The starting design was an 81-residue minibinder against a peptidase S24/S26A/S26B/S26C domain-containing protein from an Actinomycetes bacterium. All structures and outcomes below come from computer prediction, and none was measured experimentally.

Target sequence: MTALTTIQIIGPSMEPCLRNNDVWVAKPGKVAHPGQIIVFREPGRPELLSVKRIDRATTDGWWVVADNPVGAIDSEQFGAVPFDAVVARLLFRIRPLFRRS

Starting design: DDWPNDGWTPSPDLIAELLALARESGPYTEEQRRAVEEARRRDPGDTYAERYPFLESSPRYRRVIRKVRRARRRWLRRRRQ

In silico complex, binder last:
């Protein structure tokens, strides 16, 4: 049985899908696909985990984008995310239980 | 891949069990928490994650995860019909 983990979301750049303080269950591992939201290691800071959506694969890794692009930092600024830098992919939200638009 | 991106979400009751389980854990490490705090000061408009592992050794964790996987398998069977 493969383990699952819990991720708390901190910040606004993945709105409206992810909002600050959302809690999600995620699947640990390096397997990911375009369209999925991944948690990945910030280069040079292995303790820092960033969150973005995979737009596409490139030869150097995943090209990632923010769902809320205003003021966001994504692959336009830092380039492709190495495939080995992926830590987990998000599965489903558990907090808040309900969300109104 | 045993968990493809298929849009499934557990029932509210099962979500409540998962959330109760998650409340028993804290941040994965203090280094992770400090790194997020510093990153928020540097780039406040970006989005970061704090990892909170489930208590994987507990019988409660194992029971809840079995419920999650069973519910998802039932949902997948309905989609194939």
């Amino acid at each position: 049985m493969t383990a699952l983990t819990t991720i708390q979301i901190i910040g606004p750049s993945m709105e409206p899908c992810l909002r600050n303080n959302d809690v999600w269950v995620a699947k640990p591992g390096k397997v990911a696909h375009p369209g999925q939201i991944i948690v990945f290691r910030e280069p040079g800071r292995p303790e820092l985990l960033s969150v973005k959506r995979i737009d596409r694969a490139t030869t150097d890794g995943w090209w990632v984008v923010a769902d809320n692009p205003v003021g966001a930092i994504d692959s336009e600024q830092f380039g492709a995310v190495p495939f080995d830098a992926v830590v987990a992919r998000l599965l489903f939200r558990i907090r808040p239980l309900f969300r109104r638009s | 891949d045993d968990w493809p991106n298929d849009g499934w979400t557990p029932s509210p009751d099962l979500i409540a069990e998962l959330l109760a389980l998650a409340r028993e854990s804290g941040p994965y490490t203090e280094e992770q928490r400090r790194a997020v705090e510093e990153a928020r000061r540097r780039d406040p408009g970006d989005t970061y994650a704090e990892r909170y592992p489930f208590l994987e050794s507990s019988p409660r964790y194992r029971r809840v995860i079995r419920k999650v996987r069973r519910a998802r398998r039932r949902w997948l069977r309905r989609r194939r019909q």

The binder had three helices and one strand, which ran between two target strands. Its Tyr48, Glu50 and Tyr52 made backbone hydrogen bonds with target Ile10, Gln8 and Thr6, while its Ala49 paired with target Leu49. Just before the strand, binder Asp46 and Thr47 hydrogen-bonded to target Ser13, and just after it Phe54 rested on target Leu4 and Thr5. The first helix covered target Phe92, Ile94 and Leu97, the second lay over Ile10, Glu47 and Leu48, and the third reached the target's N-terminus.

Each round modified the best design so far and was compared with it. Substitutions were carried forward only when the prediction improved.

## Round 1

A22R was predicted to bind better and was carried forward. In the first helix, Ala22 had touched only target Thr6. Arginine kept that contact, reached target Val23 and hydrogen-bonded to Thr6 and Gln8. Its long side chain, with a nonpolar stem and a polar tip, apparently suited this mixed surface well enough to outweigh the like charge of nearby target Arg95.

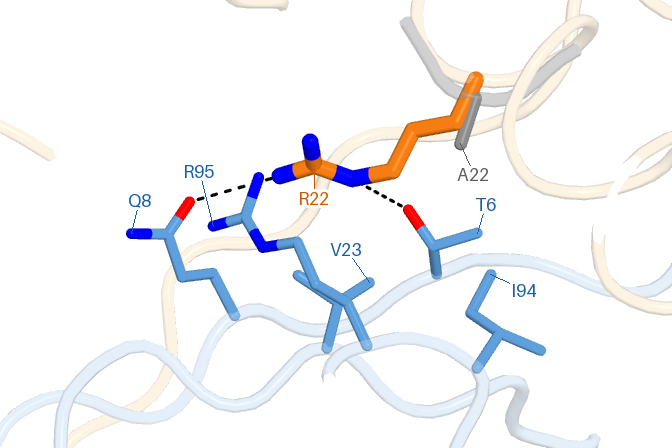
A22R near target Thr6, Gln8, Val23 and Arg95, with the old side chain gray, the new one orange and target residues blue. In every panel, a dashed line is a polar contact in that particular model; the text follows the consensus of the predictions, so the two can differ.

## Round 2

Y48D + I65M scored below the best design so far. On the binder strand, Tyr48 had packed against target Leu48. Aspartate gave this up for contacts with target Leu49, Ser50 and Val51 and a salt bridge to Lys52, while binder Asp46 lost its hydrogen bond to target Ser13. Position 65 only grazed target Leu4 either way, so crowding another acid beside Asp46 was the likelier cause.

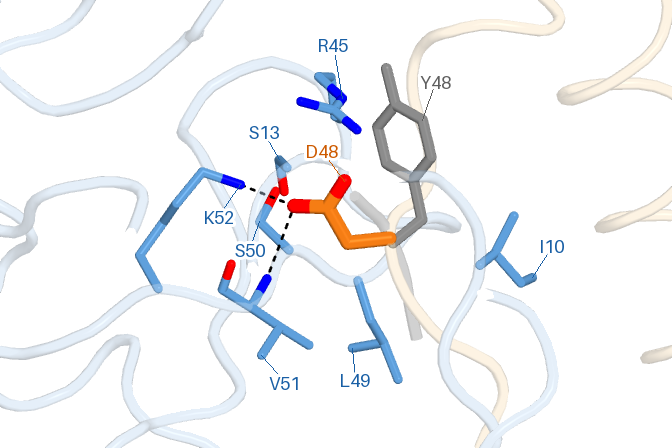
Y48D with target Ile10, Ser13, Leu49, Ser50, Val51 and Lys52.

## Round 3

E50L + Y52I was expected to enhance affinity, and both substitutions were kept. The two strand positions retained their backbone bonds to target Gln8 and Thr6. Leu50 lay on target Ile10 as glutamate had, plausibly a better match for that hydrophobic side chain. Ile52 lost the tyrosine's packing on target Gln8, but β-branched residues generally favor strands. Either change could have produced the gain.

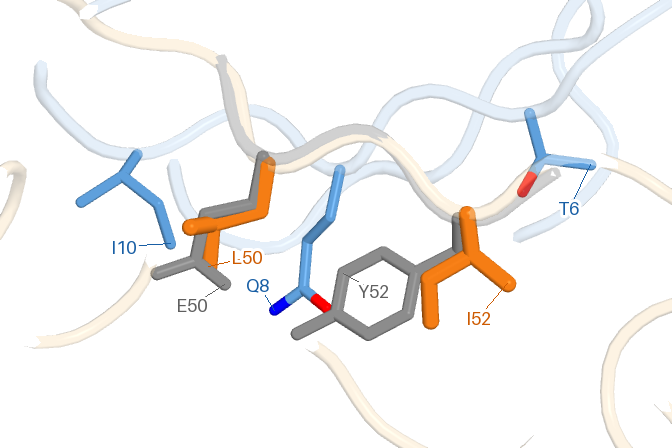
E50L + Y52I opposite target Thr6, Gln8 and Ile10.

## Round 4

With D13E + A39G + R51M, predicted binding was essentially unchanged. On the strand, Arg51 had hydrogen-bonded to target Thr5 and touched Ile7, whereas methionine packed against Thr5, Ile7, Leu49 and Val87. Gly39 lost the alanine's contact with target Leu48, and position 13 stayed off the interface. Better packing at 51 may have been offset by glycine, which tends to destabilize helices.

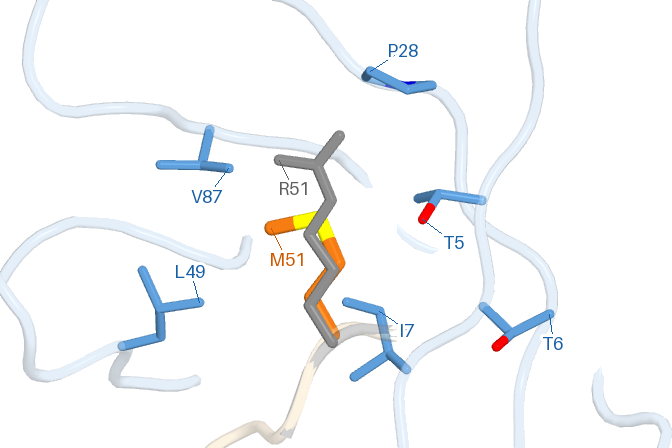
R51M among target Thr5, Ile7, Leu49 and Val87.

## Round 5

Y28P + R51M + S57K scored above the best design so far and replaced it. Met51 again settled into the largely hydrophobic patch of target Thr5, Ile7, Leu49 and Val87. Pro28 gave up the hydrogen bond and packing that Tyr28 had made with target Gln8, which binder Leu50 now touched. Loop position 57 had no lasting contact before or after. Methionine offered the clearest explanation, although it was never tested alone.

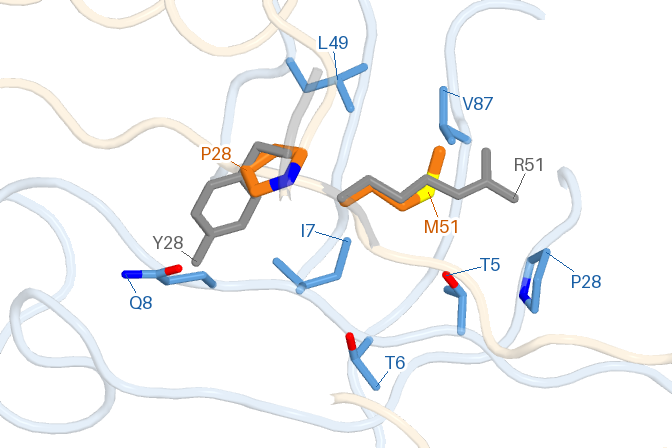
R51M and Y28P with target Thr5, Ile7, Gln8, Leu49 and Val87.

## Round 6

D1K + R62Q made little difference to predicted binding. Lys1 lost the salt bridge between the binder's first residue and target Arg89, and Gln62 in the third helix lost a marginal contact with target Met1. Both interactions appeared dispensable, as is common for exposed contacts at flexible chain ends.

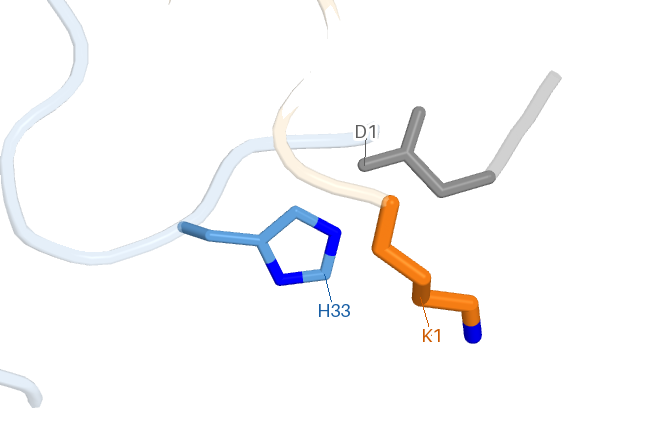
D1K near target His33, with the old binder laid onto the new pose.

## Round 7

D46E + I52F was predicted to bind worse. The longer Glu46 kept the salt bridge to target Lys52 but lost the hydrogen bond to Ser13, contacting Ala72 and the Ile73 backbone instead. Phe52 kept its backbone pairing and added packing on target Gln8, while binder Arg22 lost its bond to that residue. Either an overlong acid in the loop or a bulky ring on the strand could have been responsible.

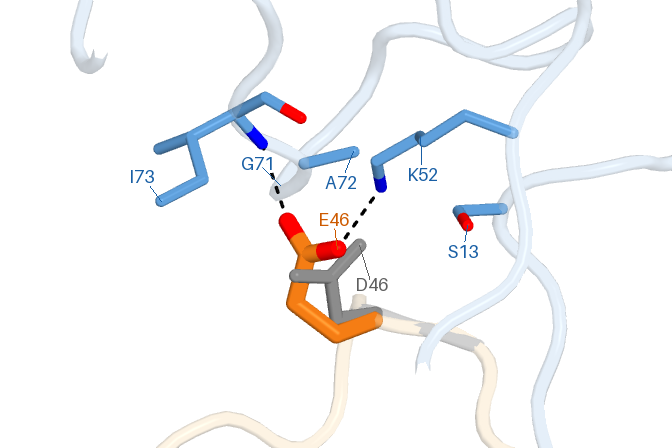
D46E with target Ser13, Lys52, Ala72 and Ile73.

## Round 8

D2E left predicted binding about the same. Asp2 had hydrogen-bonded to target Thr2, whereas glutamate found no steady partner, and binder Trp3 lost its backbone bond to target Arg89. Polar contacts at the binder's N-terminus again seemed to contribute little.

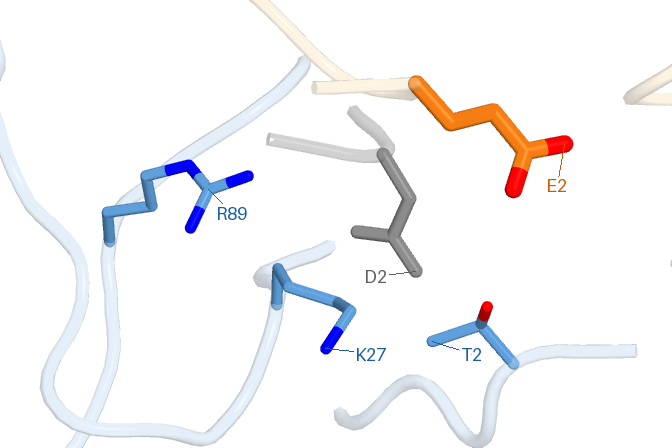
D2E near target Thr2, Lys27 and Arg89.

## Round 9

R22S + I52S + I65F scored far below the best design so far. Ser22 still bonded to target Thr6 but could not reach Gln8 or Val23, giving up what arginine had added. Ser52 stayed paired with target Thr6, though serine favors strands less than isoleucine does. Phe65 packed more firmly on target Leu4, while binder Trp3 and Phe54 lost contact with it. All three changes may have contributed.

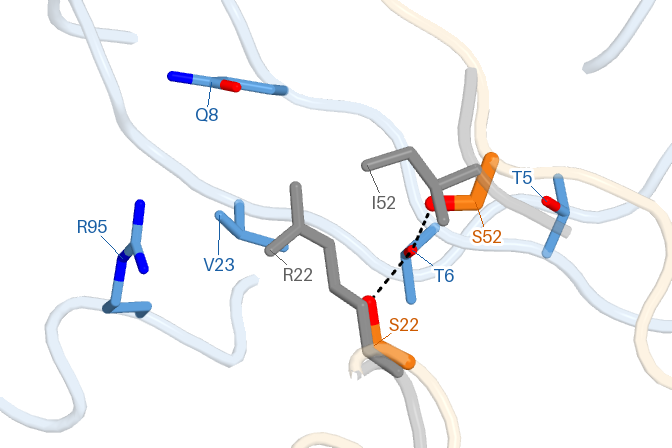
R22S and I52S with target Thr5, Thr6, Gln8, Val23 and Arg95.

## Round 10

Predicted binding was reduced by L18F + D46N + F54Q. The neutral Asn46 lost both the salt bridge to target Lys52 and the hydrogen bond to Ser13. Gln54 lost the phenylalanine's packing on target Leu4, Thr5 and Thr6. In the first helix, Phe18 added target Leu4 and Val25 to the leucine's contacts with Phe92 and Ile94. The losses at both ends of the binder strand probably outweighed any benefit from this.

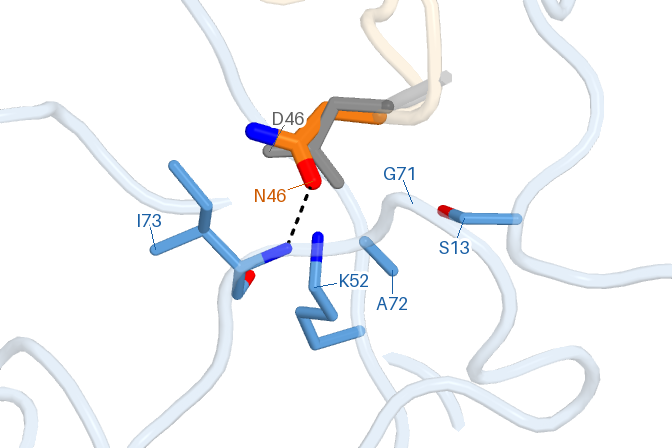
D46N with target Ser13, Lys52 and Ile73.

## Round 11

N5M + I65V scored about level with the best design so far. Met5, in the N-terminal loop, exchanged a contact with target Gln36 for packing on Trp24, Ile37, Leu90 and Leu91. Val65 touched target Met1 and Leu4, where isoleucine had only brushed Leu4. The contacts did not explain why this extra hydrophobic packing brought no gain.

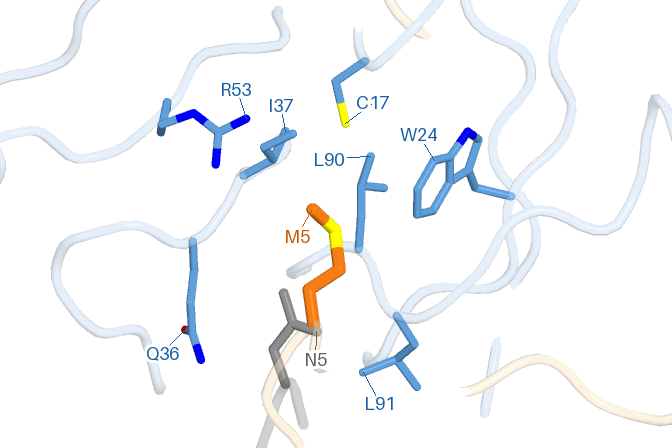
N5M with target Trp24, Gln36, Ile37, Leu90 and Leu91.

## Round 12

Y48V + F54Y was not expected to alter affinity appreciably. Val48 kept the backbone pairing with target Ile10, and its side chain packed there instead of on Leu48. Tyr54 preserved the ring's contacts with target Leu4, Thr5 and Thr6. Position 48 therefore did not seem to need an aromatic ring. Binder Arg22 also lost its bond to target Gln8, suggesting that this bond alone was not decisive.

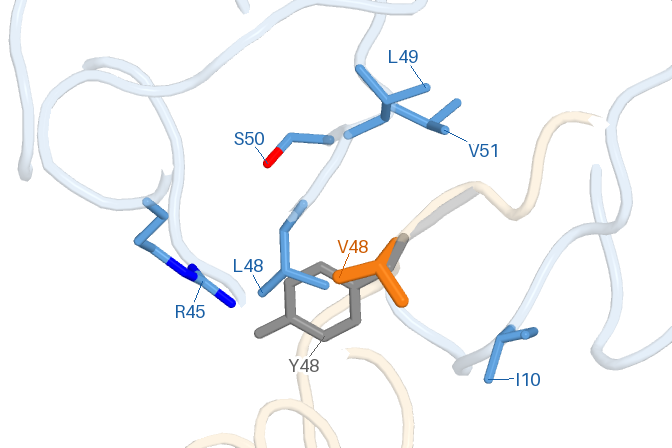
Y48V with target Ile10, Leu48, Leu49 and Val51.

## Round 13

F54H + R62V was predicted to bind worse. His54 retained contact with target Thr5 but lost Leu4 and Thr6, and neighboring Ile52 lost one of its backbone bonds to target Thr6. Val62 packed on target Met1, which arginine had scarcely reached. Together with the glutamine and tyrosine variants, this suggested that position 54 needed a large, mostly nonpolar ring.

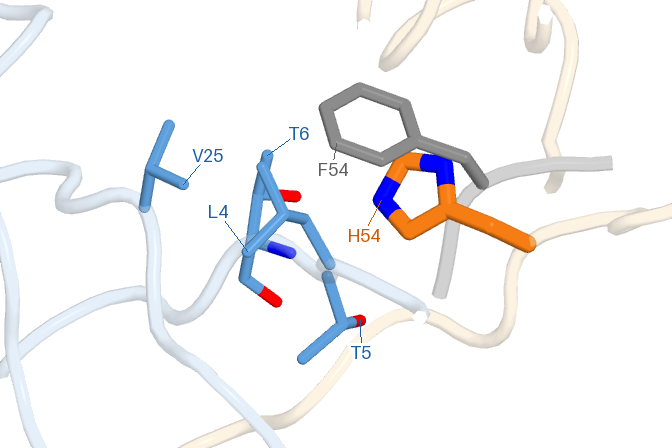
F54H with target Leu4, Thr5, Thr6 and Val25.

## Round 14

D1A + R22M + L50W was expected to reduce affinity. Met22 packed on target Thr6 and Val23 like the arginine stem, but lacked its hydrogen bonds. Trp50 contacted target Gln8 and Ile10 as leucine had, yet adjacent Ala49 lost its packing on target Ile7 and Val39. Ala1 lost the salt bridge to target Arg89, which had seemed expendable in round 6. The missing polar tip at 22 and the bulk at 50 were thus the likelier causes.

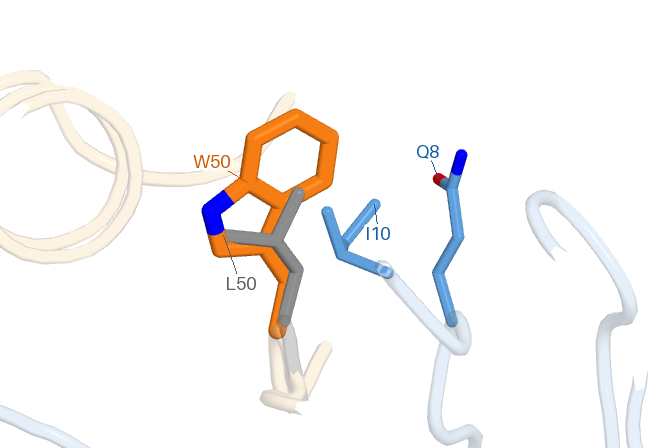
L50W against target Gln8 and Ile10.

## Round 15

Predicted binding was largely unchanged by D1R + I15V + I52V. Val15 in the first helix still packed on target Ile94 and Leu97, and Val52 kept the backbone bonds to target Thr6. Both sites appeared to tolerate a smaller β-branched residue. Arg1 lost the salt bridge to target Arg89, again without evident cost.

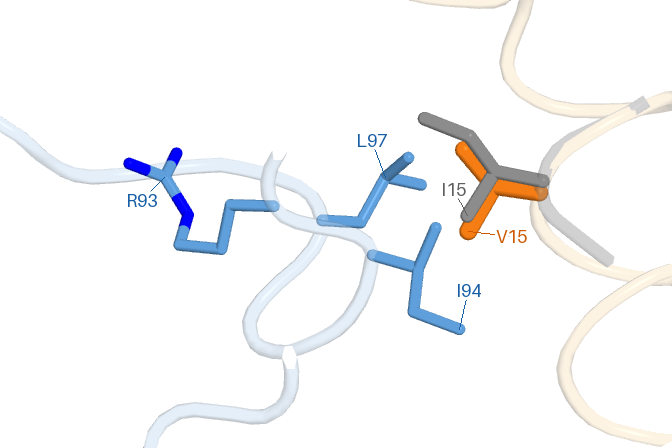
I15V with target Arg93, Ile94 and Leu97.

## Round 16

A49D scored below the best design so far. From the binder strand, Ala49 had pointed toward target Ile7 and Val39. Aspartate also pressed against target Leu49 and Val51, placing a charge among hydrophobic side chains with no compensating partner. Nearby, binder Thr47 lost its backbone bond and packing with target Val51. Burying the charge and disturbing this pairing probably explained the decline.

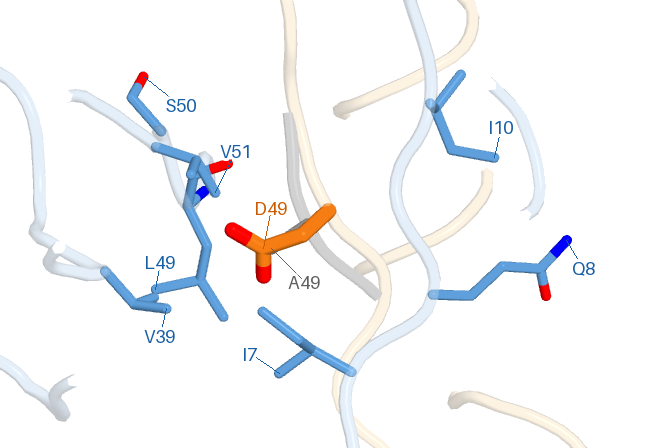
A49D among target Ile7, Val39, Leu49 and Val51.

## Round 17

L18V + Q32Y + M51F was predicted to bind much worse. The shorter Val18 kept target Ile94 but lost Phe92. Phe51 retained the methionine's partners and added target Val39, while Tyr32 in the second helix packed on target Leu49, which glutamine had only skimmed. Binder Ala35 lost contact with target Glu47 and Leu48. Two rings around target Leu49 may have displaced the second helix, but the substitutions were not tested separately.

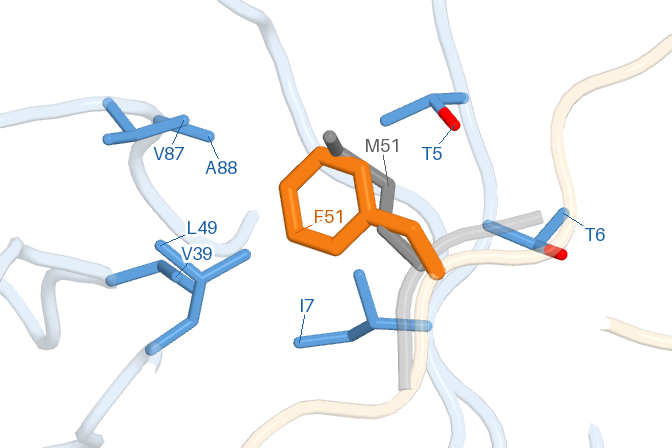
M51F among target Thr5, Ile7, Val39, Leu49 and Val87.

## Round 18

R69F had no clear effect on predicted binding. In the third helix, Arg69 had made only a glancing contact with target Met1. Phenylalanine packed on target Ala3 and Leu4, while binder Tyr61 lost its hydrogen bond to the Leu4 backbone. These changes may have cancelled out.

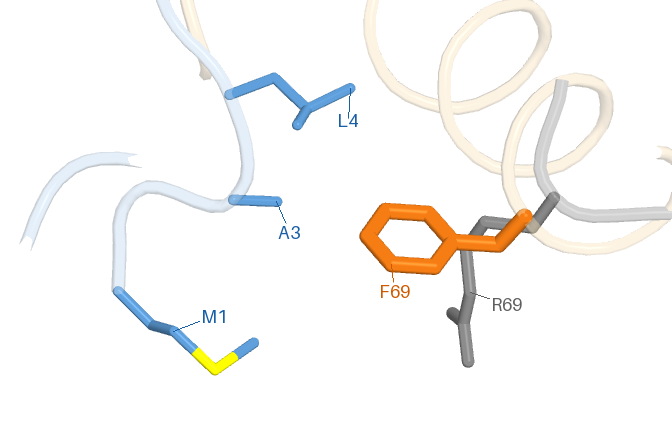
R69F beside target Met1, Ala3 and Leu4.

## Round 19

L50I scored about the same as the best design so far. Isoleucine kept the backbone pairing with target Gln8 and the packing on Ile10, but lost side-chain contact with Gln8. Either medium-sized aliphatic residue seemed adequate for covering target Ile10.

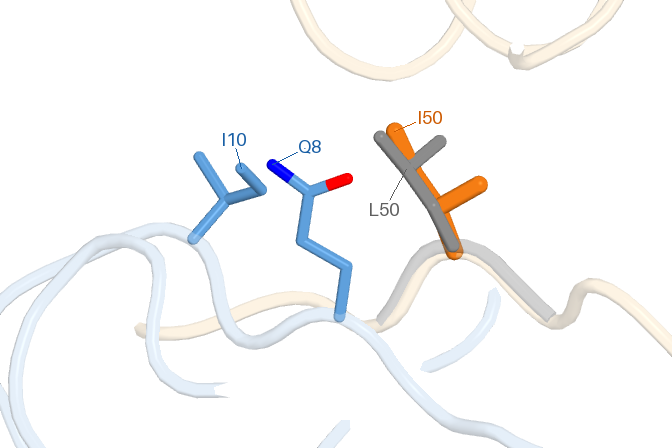
L50I opposite target Gln8 and Ile10.

## Final design and interface preferences

The best design overall came from round 5 and carried A22R + Y28P + E50L + R51M + Y52I + S57K. It was predicted to bind far better than the starting design, and its interface was modelled with confidence.

Final design: DDWPNDGWTPSPDLIAELLALRRESGPPTEEQRRAVEEARRRDPGDTYALMIPFLEKSPRYRRVIRKVRRARRRWLRRRRQ

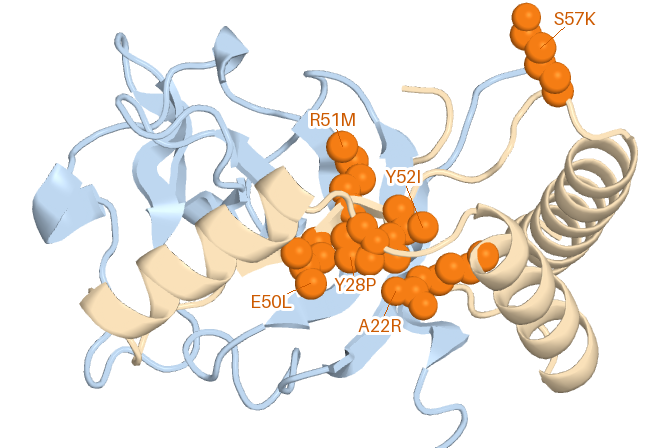
The final complex, with the target pale blue, the binder pale orange and side chains that differ from the start as orange spheres.

The predictions favored a binder strand paired with target Thr6 to Ile10 and carrying mostly nonpolar side chains: tyrosine or valine at 48, alanine at 49, leucine or isoleucine at 50, flexible methionine at 51, and isoleucine or valine at 52. Flanking it, they favored Asp46 for target Ser13 and Lys52, and phenylalanine or tyrosine at 54 for target Leu4 to Thr6. In the first helix, they favored Arg22 reaching target Thr6, Gln8 and Val23, with aliphatic residues at 15 and 18 covering target Phe92, Ile94 and Leu97. Only the preferences for arginine over alanine at 22 and alanine over aspartate at 49 were isolated by single substitutions.

The predictions argued against aspartate at 48 or 49, replacement of Asp46 or Arg22, glutamine or histidine at 54 and, less certainly, serine at 52 or bulky rings at 50 to 52. Changes confined to the binder's N-terminal loop and third helix made little predicted difference, even when they added contacts.